Side-chain swaps in a nanobody against a CPCC domain protein

The target is a cysteine-rich CPCC domain-containing protein from Bacillaceae.

Target sequence: MNEKLFTCPCCGYKTLEERYNYETCLICKWMDDDIQEDFPDLKGGANEESLREAQKNFKEIGKCSKLLLHRESAPISQYEKDKDWKSLEQE

Starting nanobody, numbered sequentially along the chain: QLQLVESGGGLVQAGGSMRLSCAASGSISDYLMGWHRQAPGKQRELVAAINPDGTAYDDSVKGRFTISRDNTKNTVYLQMNSLKVEDTAVYYCARYDYGPPPREYWGQGTQVTVSS

This is the structural model for those sequences.
């Protein structure tokens, strides 16, 4: 049923069916905007927060934004964490 | 239906300057606007972007290109200085709408050719 999933750049879990098509990550709710990935300090793209801010928010509160805390996340146990993924802070 | 029309392209010698314009048929003030380019045989790449919060540039053009806008004229500009042959490309203007559904609006492009 699920074929290969791609890594969400915000949370590092493999949740995305395609890349750069504004798909919302099922865990952290980041919308997959290639411009904000290429320019990780850019705010006001598909996501109000920049990618750097969103990664920090996910680490602290489990979502890319405080405004999305009410949204239900898919269980993390259903998805693989990409072992090669590093946050912008870790780079 | 939003329309974007690029102008200002042409032939220029290396080291020269050129200013591109992108006239929109509607408002640009609250949107992310971007300039992309596509050189022969290469993929289109984002060169510069602007929204109410600021600007962003690809590393290859930092310090040489400046994106700006005039919201009263619904026009975005790309000032290109110290042009290099590798800047030769078709330059496209885009507006990004992130409402449901997300939409991208693109112009038809303007050719920039930098001769040595």
């Amino acid at each position: 049923m699920n074929e290969k999933l791609f890594t969400c750049p915000c949370c590092g879990y493999k949740t995305l069916e395609e890349r750069y098509n504004y798909e919302t990550c099922l865990i952290c709710k980041w919308m997959d905007d290639d411009i904000q990935e290429d320019f990780p300090d850019l705010k006001g793209g598909a996501n109000e927060e920049s990618l750097r801010e969103a990664q920090k928010n996910f680490k602290e509160i489990g979502k890319c934004s405080k405004l999305l805390l009410h949204r239900e996340s898919a269980p993390i146990s259903q998805y693989e964490k990409d072992k090669d993924w590093k946050s912008l802070e870790q780079e | 239906q939003l329309q974007l029309v690029e102008s200002g392209g042409g032939l220029v010698q290396a080291g020269g300057s050129m200013r591109l314009s992108c006239a929109a048929s509607g408002s640009i003030s609250d949107y992310l606007m971007g300039w992309h380019r596509q050189a022969p045989g290469k993929q289109r790449e984002l060169v510069a972007a602007i929204n109410p919060d600021g600007t962003a540039y690809d590393d290859s053009v930092k310090g040489r290109f400046t994106i700006s806008r005039d919201n009263t004229k619904n026009t975005v500009y790309l000032q290109m200085n110290s042009l290099k042959v590798e800047d030769t490309a078709v330059y496209y203007c885009a507006r990004y709408d992130y409402g449901p559904p997300p939409r991208e609006y693109w112009g038809q492009g303007t050719q920039v050719t930098v001769s040595s």

All structures and changes in binding here come from computation, not experiment.

The first mutant, E104R in CDR3, gives a predicted gain. The binder's Glu104 hydrogen-bonds to the target's Tyr22. Arginine keeps that bond, adds a salt bridge to target Asp34 and rests against target Ile35, so a positive charge probably suits this acidic spot. Elsewhere, binder Ala49 now meets target Phe39, and binder Tyr98 packs against target Asp33. This mutant becomes the incumbent, the best design so far and the base for further swaps.

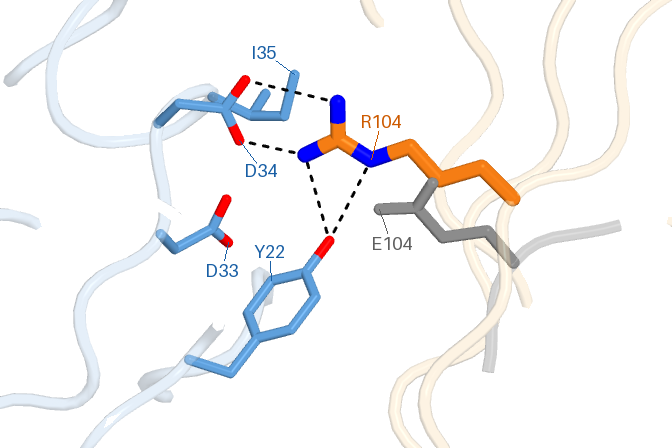
E104R, with the old side chain in gray, the new one in orange, and target Tyr22, Asp33, Asp34 and Ile35 in blue. These views use one predicted model apiece and draw its polar contacts as dashes; only those that persist from model to model count as bonds in the text.

Y98L, also in CDR3, brings a large predicted loss. The incumbent's Tyr98 lies against target Tyr22, Asp33, Gly45 and Ala46 and hydrogen-bonds to Asp33. With leucine, the nanobody cannot be placed reliably on the target, perhaps because a shorter, branched side chain cannot replace the broad ring.

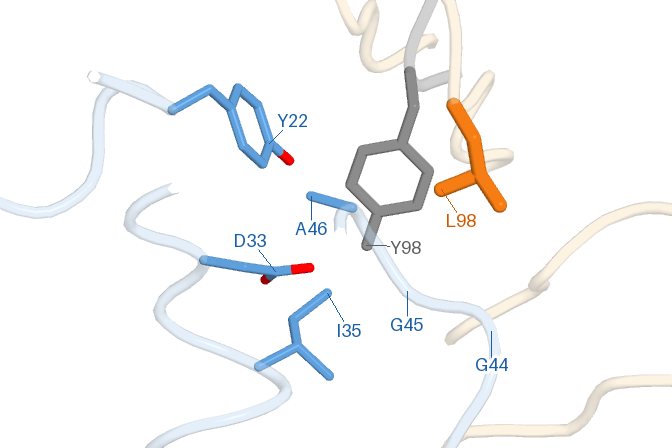
Y98L among target Tyr22, Asp33, Gly45 and Ala46.

With R104K, the nanobody is expected to be a weaker binder than the incumbent. Lysine retains the salt bridge to target Asp34 but gives up the hydrogen bond to Tyr22 and the contact with Ile35. Charge thus seems only part of arginine's value, since its flat guanidinium group can reach several partners at once.

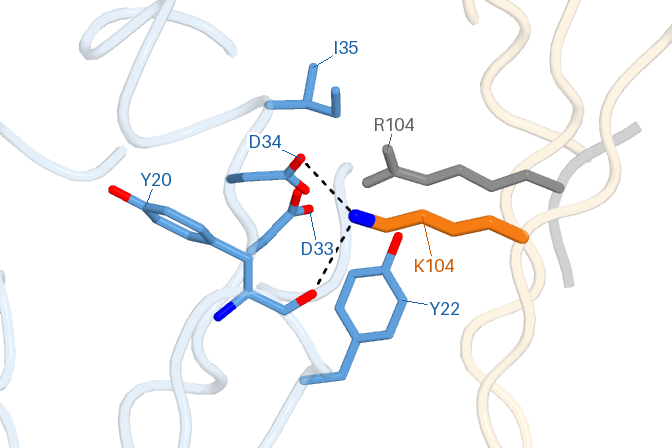
R104K beside target Tyr22, Asp34 and Ile35.

Y57D in CDR2 produces a large predicted loss. The binder's Tyr57 only grazes target Phe39, and the mutant has no dependable bound model, so the contacts do not explain the size of the effect.

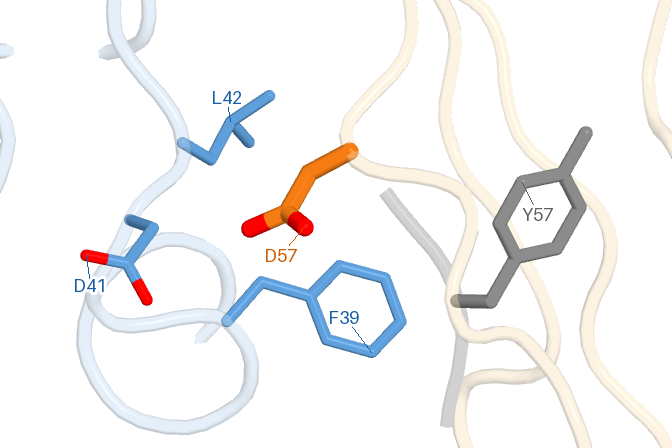
Y57D, laid onto the incumbent's pose, near target Phe39, Asp41 and Leu42.

The CDR1 mutant L32N is expected to be a much weaker binder. The incumbent's Leu32 sits against target Ile35 and Leu42, whereas asparagine yields no convincing complex. The two side chains are similar in size, which suggests that the trouble is a polar amide facing a hydrophobic patch.

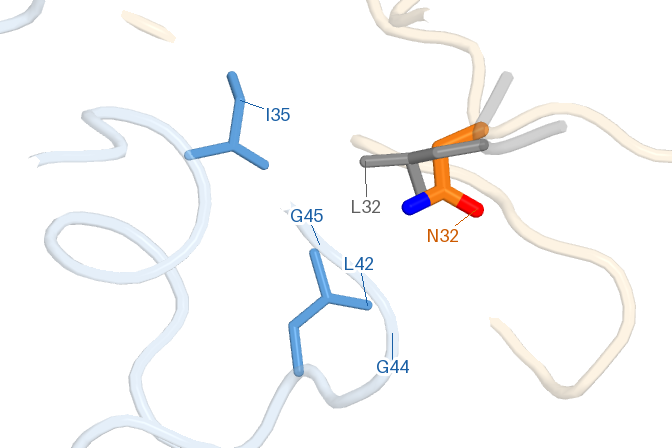
L32N next to target Ile35 and Leu42.

For N51D+Y98D+R104G, the result is a large predicted loss. In the incumbent, Asn51 of CDR2 hydrogen-bonds to the backbone of target Lys43 and Gly44, while Tyr98 supplies its ring and Arg104 its salt bridge. Replacing all three leaves the binding mode uncertain, and the blame cannot be divided among them.

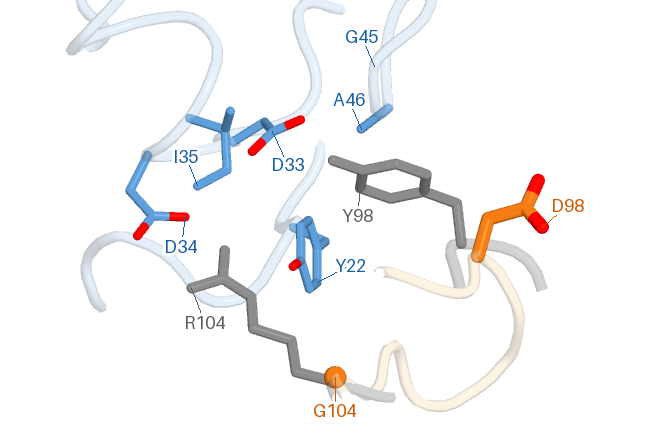
Y98D and R104G, laid onto the incumbent's pose, with target Tyr22, Asp33, Asp34 and Ile35.

P102R leaves predicted binding about the same. Pro102 in the binder's CDR3 leans on target Tyr22; arginine does too, and adds a hydrogen bond to that residue's backbone. The cost of ordering a flexible side chain may offset the new bond. The incumbent keeps its proline.

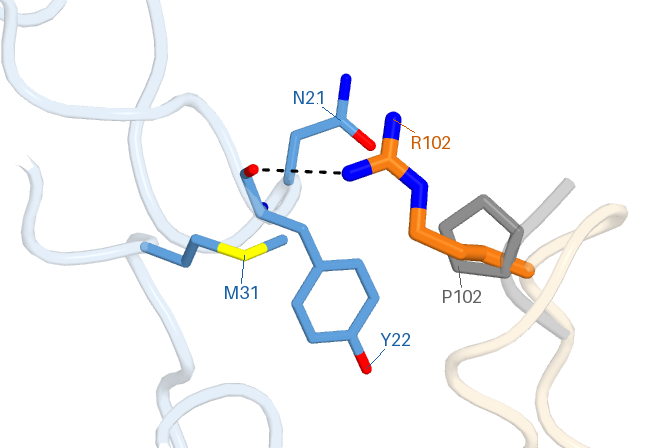
P102R alongside target Asn21, Tyr22 and Met31.

D53F+Y57R+D58T is expected to make a far weaker binder. These CDR2 residues have only marginal contacts in the incumbent, Asp53 with target Lys43 and Gly44 and the other two with target Phe39, yet the mutant finds no reliable placement. Losing the binder's Tyr57 is a plausible cause, given Y57D, but the swaps are not separated here.

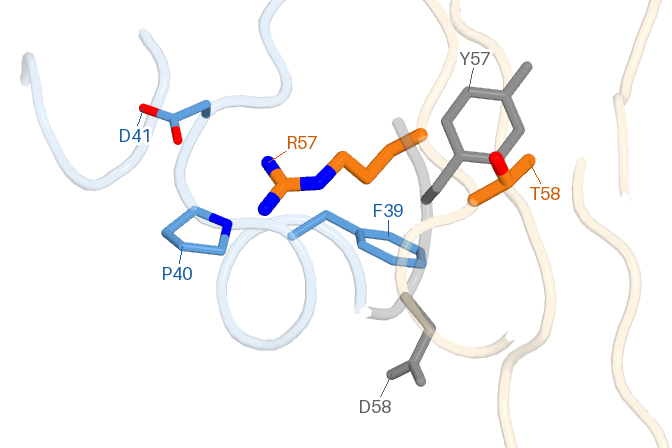
Y57R and D58T near target Phe39, Pro40 and Asp41.

Y98R leads to a large predicted loss. No trustworthy complex emerges once the tyrosine lying against target Tyr22, Asp33, Gly45 and Ala46 is gone. Arginine could in principle pair with that aspartate, but this result and Y98L together suggest that the site prefers an aromatic shape.

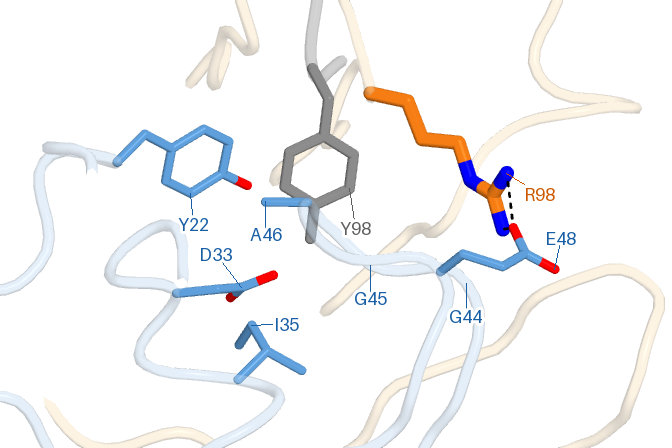
Y98R among target Tyr22, Asp33, Gly45, Ala46 and Glu48.

Combining D53L+Y98L+R104Y gives a large predicted loss. The binder gives up both the ring at 98 and the charge that pairs with target Asp34, and its position on the target becomes unclear. Y98L is very costly alone, so little can be learned about the other two swaps.

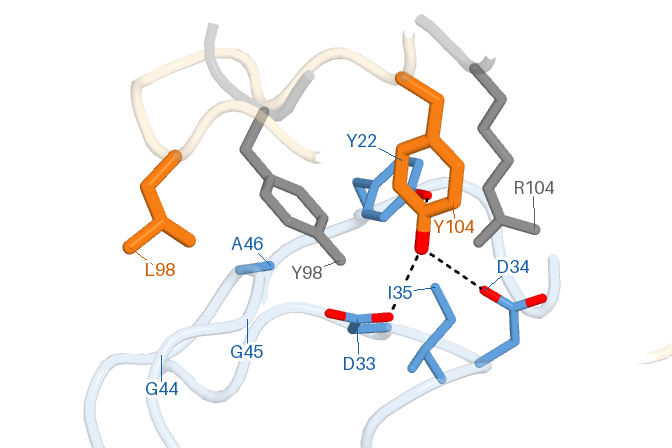
Y98L and R104Y with target Tyr22, Asp33, Asp34 and Ile35.

The D58M mutant is expected to be a stronger binder. Aspartate and methionine at this CDR2 position both merely brush target Phe39, so the contacts offer no explanation. The incumbent now carries E104R+D58M.

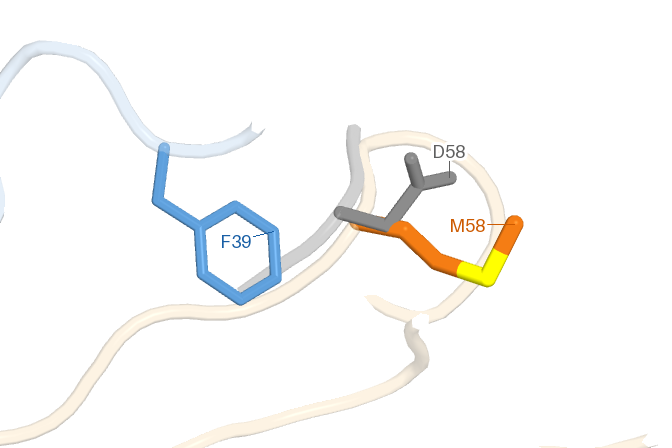
D58M beside target Phe39.

A49M in CDR2 causes a large predicted loss. The binder's Ala49 sets its methyl group against target Phe39, and with methionine no bound arrangement is credible. There is probably too little room for the longer side chain.

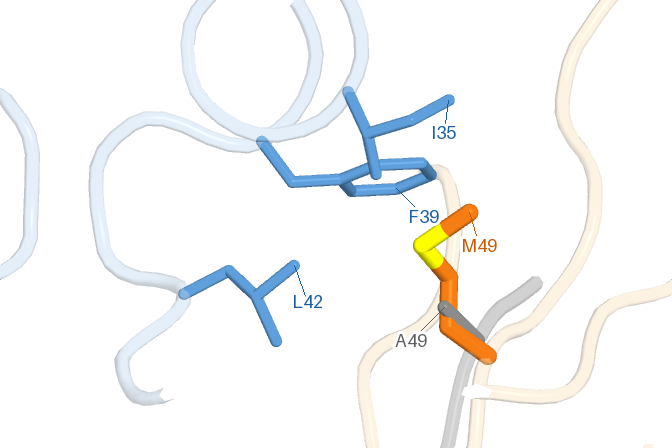
A49M facing target Ile35, Phe39 and Leu42.

With A56G, predicted binding is essentially unchanged. Ala56 in the binder's CDR2 packs against target Phe39, while glycine only skims Phe39 and Leu42. This methyl group appears dispensable, though the incumbent retains it.

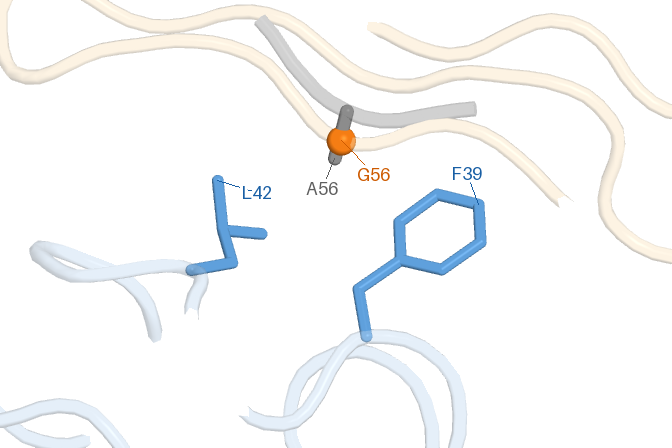
A56G next to target Phe39 and Leu42.

N51M is expected to give a much weaker binder. The binder's Asn51 hydrogen-bonds to the backbone of target Lys43 and Gly44, and the methionine mutant cannot be positioned with confidence. A longer, nonpolar side chain presumably fits poorly against backbone groups that need a polar partner.

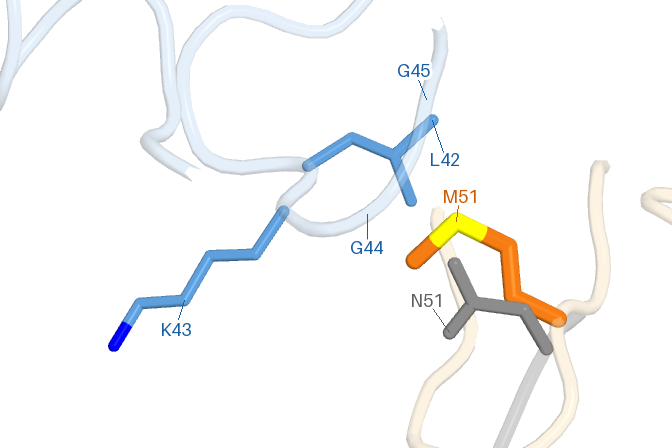
N51M against target Leu42, Lys43, Gly44 and Gly45.

N51T+D53G+M58D yields a predicted gain. The binder's Thr51 keeps the hydrogen bond to the backbone of target Lys43 and trades the one to Gly44 for packing against Leu42 and Gly44. Gly53 makes little contact but removes a negative charge near target Glu48, which may ease repulsion. Position 58 returns to aspartate, still at the fringe of target Phe39.

The surrounding contacts shift as well. Binder Ala56 reaches target Leu42, and binder Pro102 reaches target Asn21. The binder's Leu32 and Ala49 lose their packing against target Leu42 and Phe39, respectively, and its Tyr98 loses the hydrogen bond to target Asp33. No single swap can take the credit, and all three pass into the new incumbent.

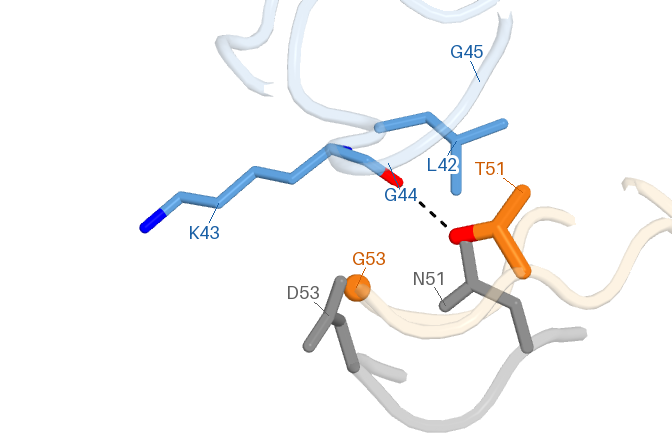
N51T and D53G along target Leu42, Lys43, Gly44 and Gly45.

G53D+A56G+Y57I makes no appreciable difference to predicted binding. The binder's restored Asp53 presses against target Lys43 and Gly44, Gly56 loosens contact with target Phe39 and Leu42, and Ile57, like tyrosine, hardly reaches Phe39. New contacts may compensate: binder Leu46 and Ala49 meet target Asp38 and Phe39, respectively, and binder Arg104 hydrogen-bonds to the backbone of target Tyr20. In this combination, neither glycine at 53 nor tyrosine at 57 appears essential. The incumbent stands.

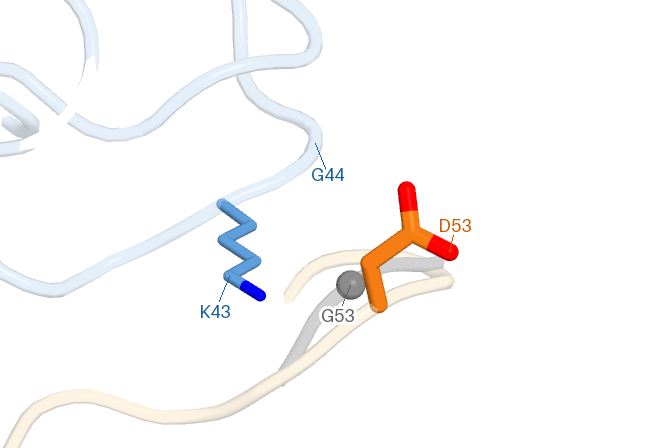
G53D beside target Lys43 and Gly44.

The best design overall is the starting nanobody with N51T+D53G+E104R. It is expected to be a much stronger binder than the start, and its interface is modelled with moderate confidence.

Final sequence: QLQLVESGGGLVQAGGSMRLSCAASGSISDYLMGWHRQAPGKQRELVAAITPGGTAYDDSVKGRFTISRDNTKNTVYLQMNSLKVEDTAVYYCARYDYGPPPRRYWGQGTQVTVSS

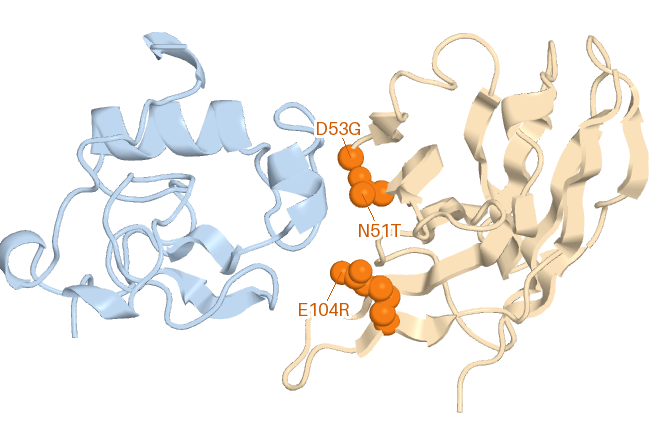
The final complex, with the target in pale blue, the binder in pale orange and the side chains that differ from the start as orange spheres.

Against this target, the predictions favor a binder that covers the hydrophobic patch of Ile35, Phe39 and Leu42, as the nanobody's Leu32, Leu46, Ala56 and Tyr96 do between them. In CDR3 they favor tyrosine at 98, apparently for its ring against target Tyr22, Gly45 and Ala46, and arginine at 104, ahead of lysine or glutamate, to pair with target Asp34. Binder position 51 does best with a small polar side chain, threonine or asparagine, that can hydrogen-bond to the backbone of target Lys43.

Binder positions 53, 56 and 102 look more forgiving. The predictions argue against a polar residue at 32, bulk at 49, a long nonpolar chain at 51, a charge at 57 and removal of the ring at 98.